Side-chain swaps in a minibinder against a Prevotella lipoprotein

The site on this Prevotella lipoprotein posed a mixed chemical problem. Exposed aliphatic and aromatic side chains lay among carboxylates, amides and basic groups, so a binder had to cover nonpolar surface without stranding polar groups away from water or a partner.

Target sequence: MKKLMLFASIILLASCHENLEDRAAREVKEYTEKKCPAAIDEFTIIDSITFDKATKTVHSYFSLRSKADSMGILNDGNARPALIDELKRNTNNRIYKDAGFNFAYTYYSASRKGKVLYETKLTTKDYE

Starting 68-residue binder: GDDDVDEYNKVIDIAFEYYDENKGDDDDDDEKKKIFSELARLAEKYKGKSSPLYFLAIVMAKKLKQSQ

In silico complex, binder last:
């Protein structure tokens, strides 16, 4: 009776005390280490996700390939509204949005090493 | 799964081909409407799922709408 009750109490307290920034840092590190780089689809590679605790910024890095790379689809003003709309609709990030986190996105060219095709940073002013 | 990604790739590729080939011509509005409808359906399917598949579907749909 007594040992099981103490063990359960310890586990519950540990879960209640992980702060959100430490959780975000742990989750993006695990995702990056275990899943990246990975092709999400024919056109998109997820390279990594990082979290900067000082700025509370989740930063996703992608590489675009094939026609998504070459056709200039991100340079006519449509990318930022699409990212804002996705972030507003995204339920997996609700806890982080409620905490006022920033969300940054970088899209590289897969064919032109180091070339940034598009990059933006979204704050609460964008997604609230 | 695999069916979802294959469907996505096919629709996006068709949209790229249409956009690349249809530079300001006034041909088949019905084809444009079908592609737009498929992109919108994919965007709705991936809405709220933390997926880059939503991003590209939305970008291409907006681009196609602007090119009318």

The binder met the site through helix 1, helix 3 and the loop before helix 3. All structures and binding changes described here were predicted by computation, not observed in experiments. Swaps were made only in the binder, and each mutant was compared with the parent, meaning the best design up to that point.

1. F16L/F55V shrank two aromatic residues. F16 had rested against target F43, K67, A68, M71 and I73, and F55 against target L74, A79, A82, L83 and Y107. Within the binding region, these swaps were predicted to favor binding strongly, and the mutant became the parent. L16 kept target F43, K67 and M71, V55 kept A82 and L83, and binder S51 gained a hydrogen bond to target E86. Smaller side chains may have let the helices settle better, although neither swap was tested alone.

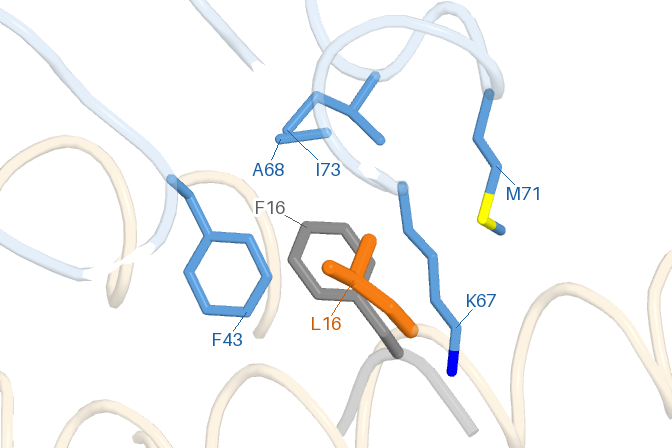
F16L, with the old side chain in gray, the new one in orange, and target F43, K67, A68, M71 and I73 in blue. Each close-up shows one of several predicted models, with close polar atoms joined by dashes; the text follows the consensus of the predictions, so the two can differ.

2. E17L/L53M replaced a glutamate paired with target K67 and a leucine lying against target I40 and D41. Modelled in complex, the mutant was seemingly a stronger binder and was carried forward. L17 made no lasting contact, M53 kept the same neighbors, and binder L16 and Y19 reached target I73. Flexible methionine may have fitted better, but the contacts did not clearly explain a gain that came despite lost salt bridges.

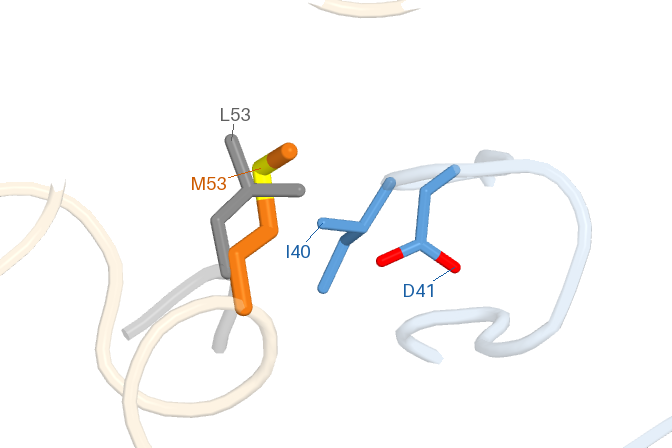
L53M beside target I40 and D41.

3. N9I/D13N altered helix 1, where N9 had hydrogen-bonded to the backbone of target E42, and D13 had touched target F43 and paired with K67, close to E42. Applied to the parent, the swaps were predicted to disfavor binding strongly. I9 only leaned on target D41 and E42, while N13 hydrogen-bonded to E42. Losing the backbone bond and salt bridge probably outweighed any relief of charge repulsion.

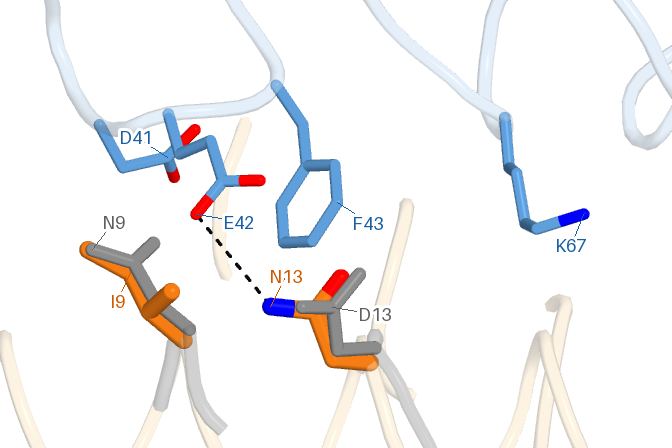
N9I/D13N with target D41, E42, F43 and K67.

4. I12V/K62M changed residues that had touched target F43 and N78, respectively. These interface swaps were computed to disfavor binding markedly. Both kept their partners, while binder Y19 left target I73. Valine may have covered the F43 ring less fully, and methionine offered N78 no hydrogen-bond donor.

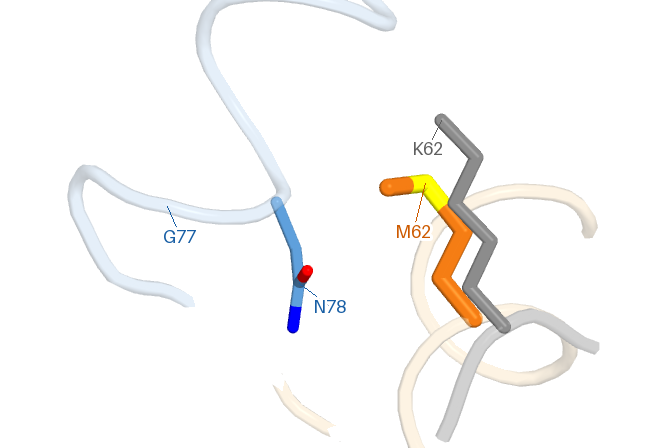
K62M near target G77 and N78.

5. Y54Q/V55I altered neighbors in helix 3. Y54 had hydrogen-bonded to target D85 and touched A82 and E86, while V55 had met target A82 and L83. The modelled mutant appeared a much weaker binder, and no reliable complex emerged. Loss of the phenol or crowding at position 55 could have been responsible.

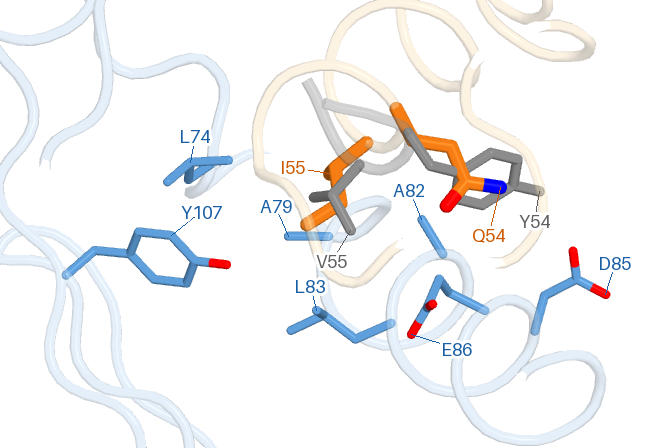
Y54Q/V55I with target A82, L83, D85, E86 and nearby residues.

6. K47T/M60R replaced a loop lysine near the like-charged target R89 and a methionine resting on target I73. Made in the parent, the swaps were predicted to disfavor binding heavily. The binder could not be placed with confidence, so a penalty for putting charge against nonpolar I73 remained a conjecture.

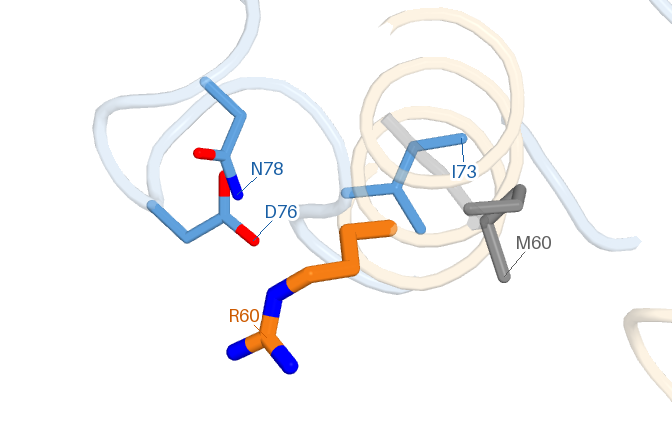
M60R laid onto the parent's pose, with target I73, D76 and N78.

7. Y8F/K49D changed a tyrosine lying on target D41 and a lysine that grazed target E86. In the binding region, the pair was predicted to disfavor binding. F8 still met D41, D49 only brushed target E86 and N90, and binder L16 and Y19 left target I73. An added carboxylate near E86 may have been unwelcome, although the missing hydroxyl could also have mattered.

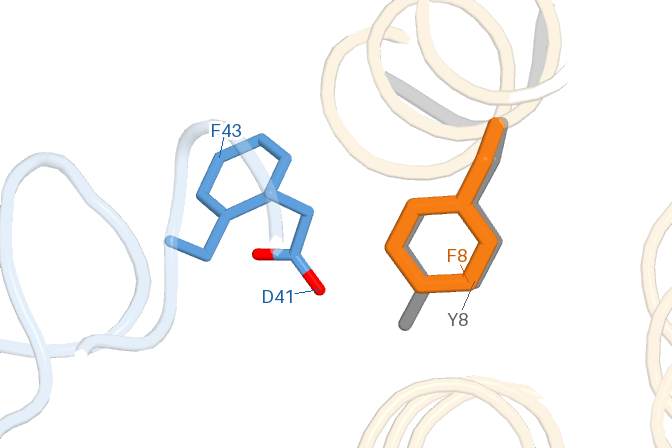
Y8F beside target D41 and F43.

8. L17D/K62R replaced a leucine without a stable partner and a lysine touching target N78. Modelled with the target, the mutant seemed a stronger binder and became the parent. D17 formed a salt bridge with target K67, R62 hydrogen-bonded to N78 and reached target P81, and binder Y54 gained a hydrogen bond to target R89. Charge pairing and the broad, donor-rich guanidinium group may both have helped.

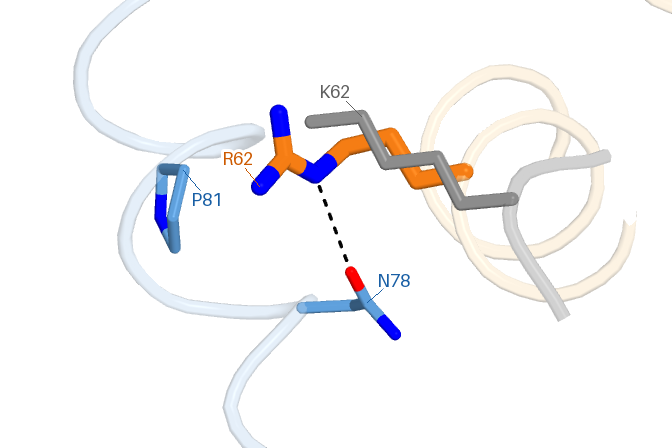
K62R with target N78 and P81.

9. K47R/V59F enlarged the lysine near target R89 and a valine seated against target L74 and N78. Applied to the parent, the swaps were computed to disfavor binding strongly, leaving no dependable pose. The phenyl ring may have been too large for the valine's space.

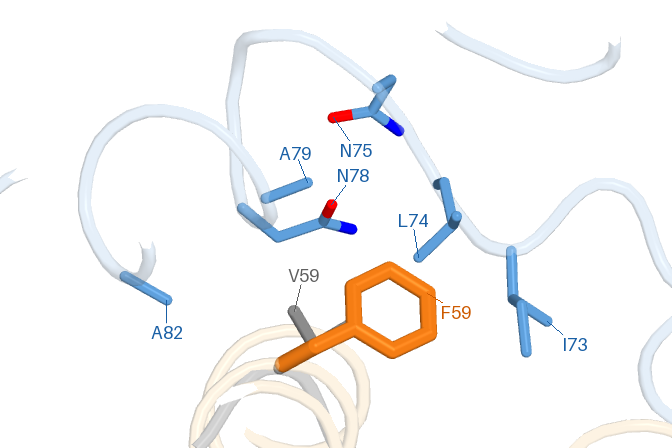
V59F among target I73, L74, N75, N78, A79 and A82.

10. D26Q/S51G changed a loop aspartate with no persistent contact and a serine hydrogen-bonded to target E86 and N90. The pair had a neutral predicted influence on binding, and the parent was retained. Q26 remained unengaged and G51 only skimmed E86, suggesting that the serine's hydrogen bonds added little net benefit.

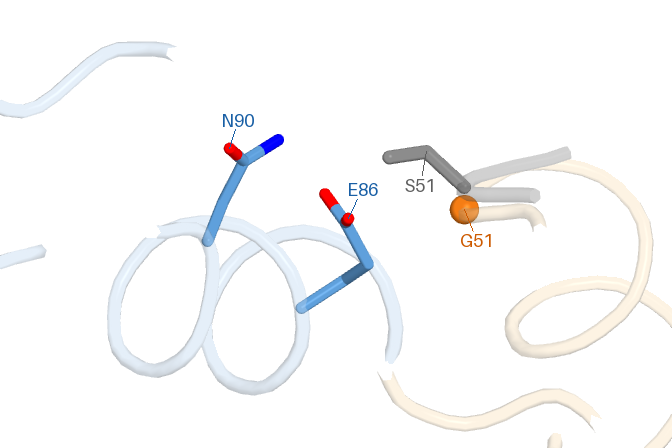
S51G beside target E86 and N90.

11. N9D/Y54F altered the asparagine bonded to the target E42 backbone and the tyrosine bonded to target D85 and R89. In the modelled complex, this mutant looked a far weaker binder. D9 kept the backbone bond but brought negative charge beside target D41 and E42, and F54 lost steady contact altogether. Repulsion and the absent hydroxyl were both plausible causes.

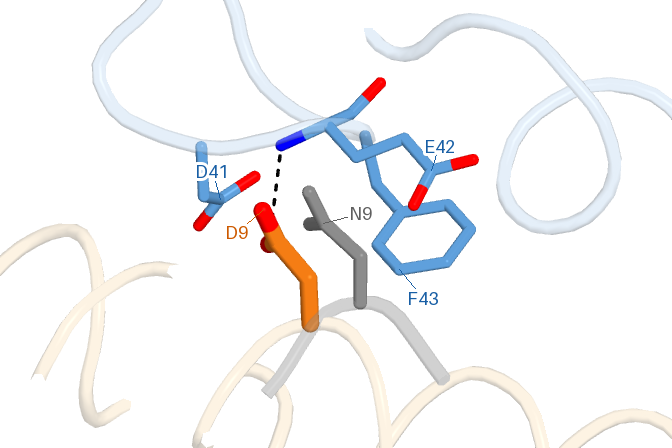
N9D with target D41, E42 and F43.

12. K47L/R62K replaced the lysine near target R89 and the arginine engaging target N78 and P81. Introduced into the parent, the swaps were predicted to disfavor binding greatly, and no trustworthy pose was found. Earlier parents had accommodated K62, which cast suspicion on K47L without isolating it.

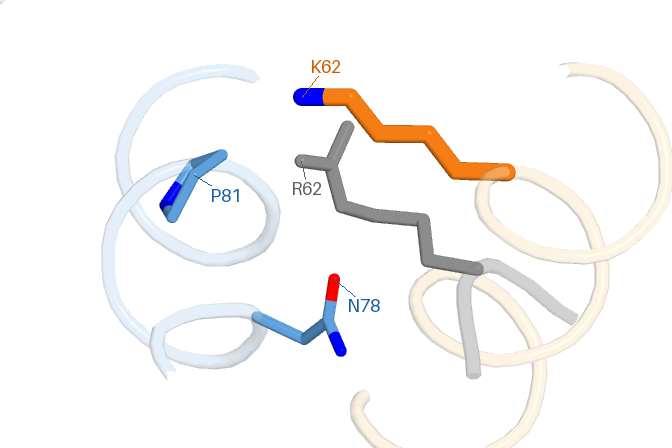
R62K laid onto the parent's pose, with target N78 and P81.

13. Y54Q/V55F changed the tyrosine linking target D85 and R89 and the valine touching target L83 and E86. At the interface, these swaps were expected to disfavor binding strongly. F55 recovered its original nonpolar contacts, but Q54 only rested on E86. The wider packing apparently did not offset the lost hydrogen bonds, and the ring's bulk may itself have been costly.

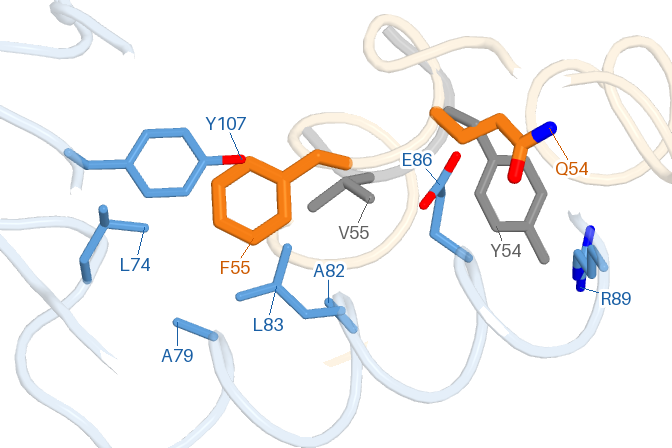
Y54Q/V55F with target L74, A79, A82, L83, E86, R89 and Y107.

14. N9H/D13Q replaced the partners of the target E42 backbone and target K67. The mutant, modelled in complex, was seemingly a weaker binder. H9 touched target E42 and F43 without the hydrogen bond, and Q13 made only glancing contacts. Binder D20 paired with K67, but this probably fell short of replacing the lost polar interactions.

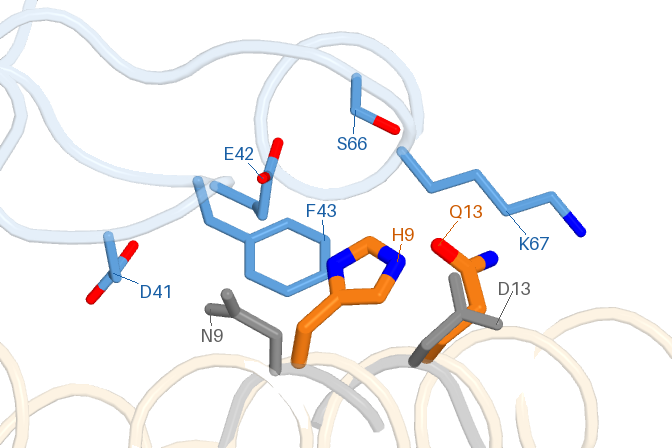
N9H/D13Q near target D41, E42, F43, S66 and K67.

15. Y54L/K63R changed the tyrosine bonded to target D85 and R89 and a lysine that lay along target I73 and N78 while pairing with D76. Applied to the parent, the swaps were predicted to disfavor binding sharply. L54 touched only target E86, and R63 kept the salt bridge without the packing. Leucine's inability to form side-chain hydrogen bonds was a likely contributor.

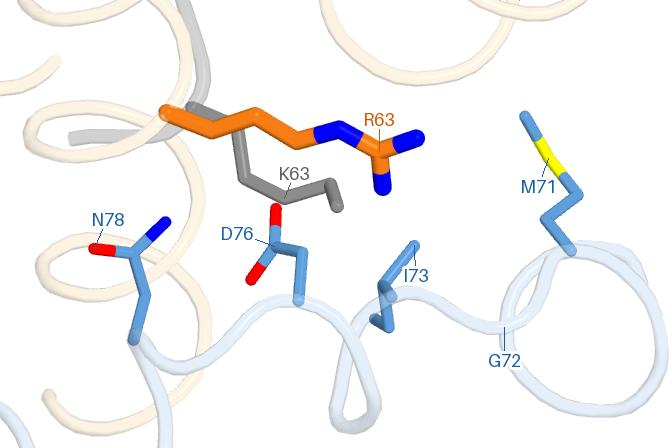
K63R with target M71, G72, I73, D76 and N78.

16. S50T/K63F altered a serine that brushed target I40 and the lysine paired with target D76. Within the binding region, the pair was computed to disfavor binding strongly. T50 gained a hydrogen bond to target N92, but F63 scarcely reached target D76 and N78. Loss of the lysine's charge and packing probably dominated.

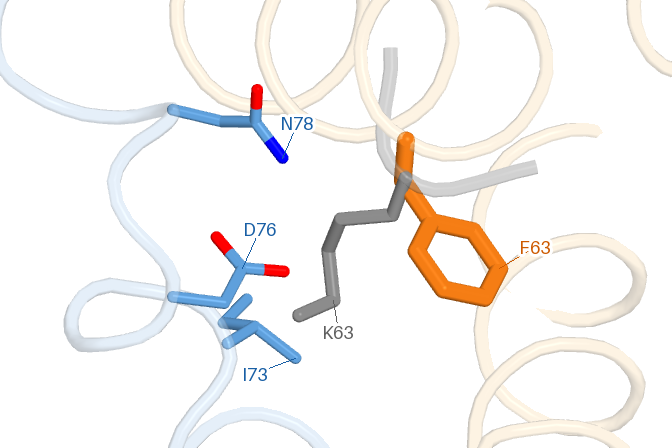
K63F beside target I73, D76 and N78.

17. D13W/V59P replaced the aspartate paired with target K67 and the valine against target L74 and N78. As modelled, the mutant seemed a much weaker binder, with no well-defined placement. Proline may have distorted helix 3, while tryptophan added bulk and could not form the salt bridge.

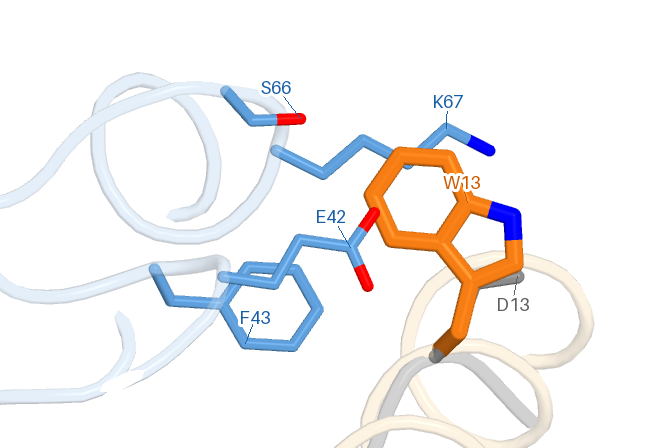
D13W with target E42, F43, S66 and K67.

18. N9H/R62D changed the asparagine bonded to the target E42 backbone and the arginine on target N78 and P81. Made in the parent, the swaps were predicted to disfavor binding markedly. H9 again lacked the backbone bond, and D62 still hydrogen-bonded to N78 but lost P81. Arginine's reach or charge may therefore have mattered beyond its hydrogen bond.

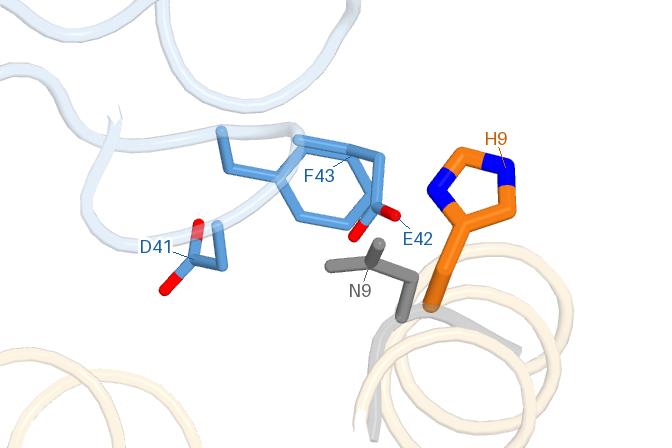
N9H beside target D41, E42 and F43.

19. I12W/Q66T replaced an isoleucine against target F43 and a glutamine hydrogen-bonded to target N78. These interface swaps were predicted to disfavor binding strongly, and the bound arrangement was uncertain. Tryptophan may have crowded F43, and threonine may have been too short to reach N78.

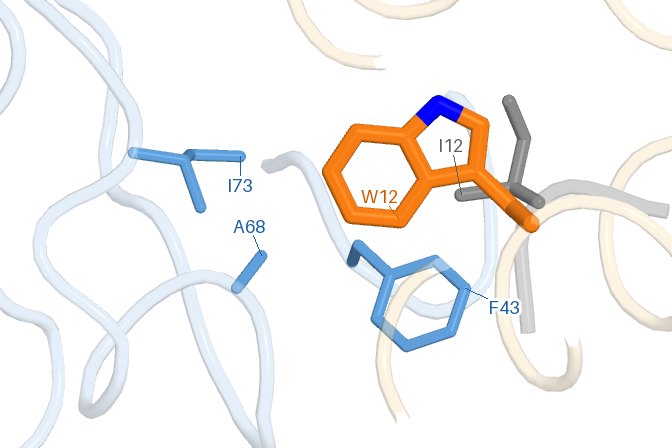
I12W with target F43, A68 and I73.

The best design overall was mutant 8, which differed from the start by F16L/E17D/L53M/F55V/K62R. It was predicted to bind far better than the starting binder, through a confidently modelled interface.

Final sequence: GDDDVDEYNKVIDIALDYYDENKGDDDDDDEKKKIFSELARLAEKYKGKSSPMYVLAIVMARKLKQSQ

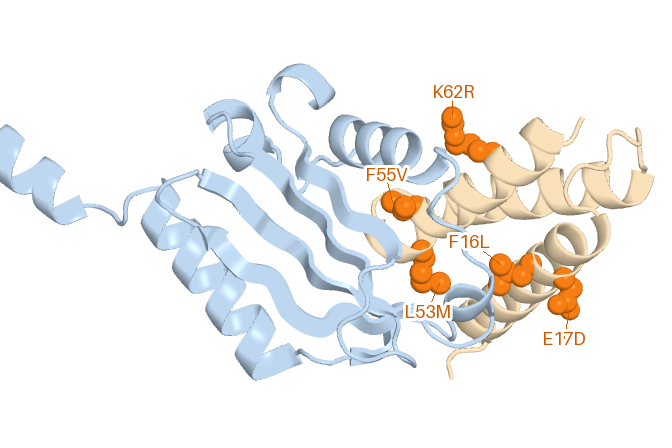
The final complex, with the target in pale blue, the binder in pale orange and side chains that differ from the start as orange spheres.

Taken together, the predictions favored moderately sized nonpolar side chains over the target's hydrophobic surface: binder I12 and L16 on target F43, M53 by target I40, V55 on target L83, V59 on target L74 and M60 on target I73. Around these they favored matched polar groups. On helix 1, these were a neutral amide at position 9 for the target E42 backbone and carboxylates at 13 and 17 for target K67. On helix 3, they were tyrosine at 54 for target D85 and R89, arginine at 62 for target N78 and P81, and lysine at 63 for target D76.

The predictions disfavored mutants with aromatic bulk at binder positions 12, 13, 55, 59 or 63, proline at 59, arginine at 60, or new acids at 9, 49 or 62. Every mutant replacing binder N9, K47 or Y54 also fared worse, although the contacts did not explain the role of K47. Because all swaps came in pairs, these preferences at single positions remained inferences.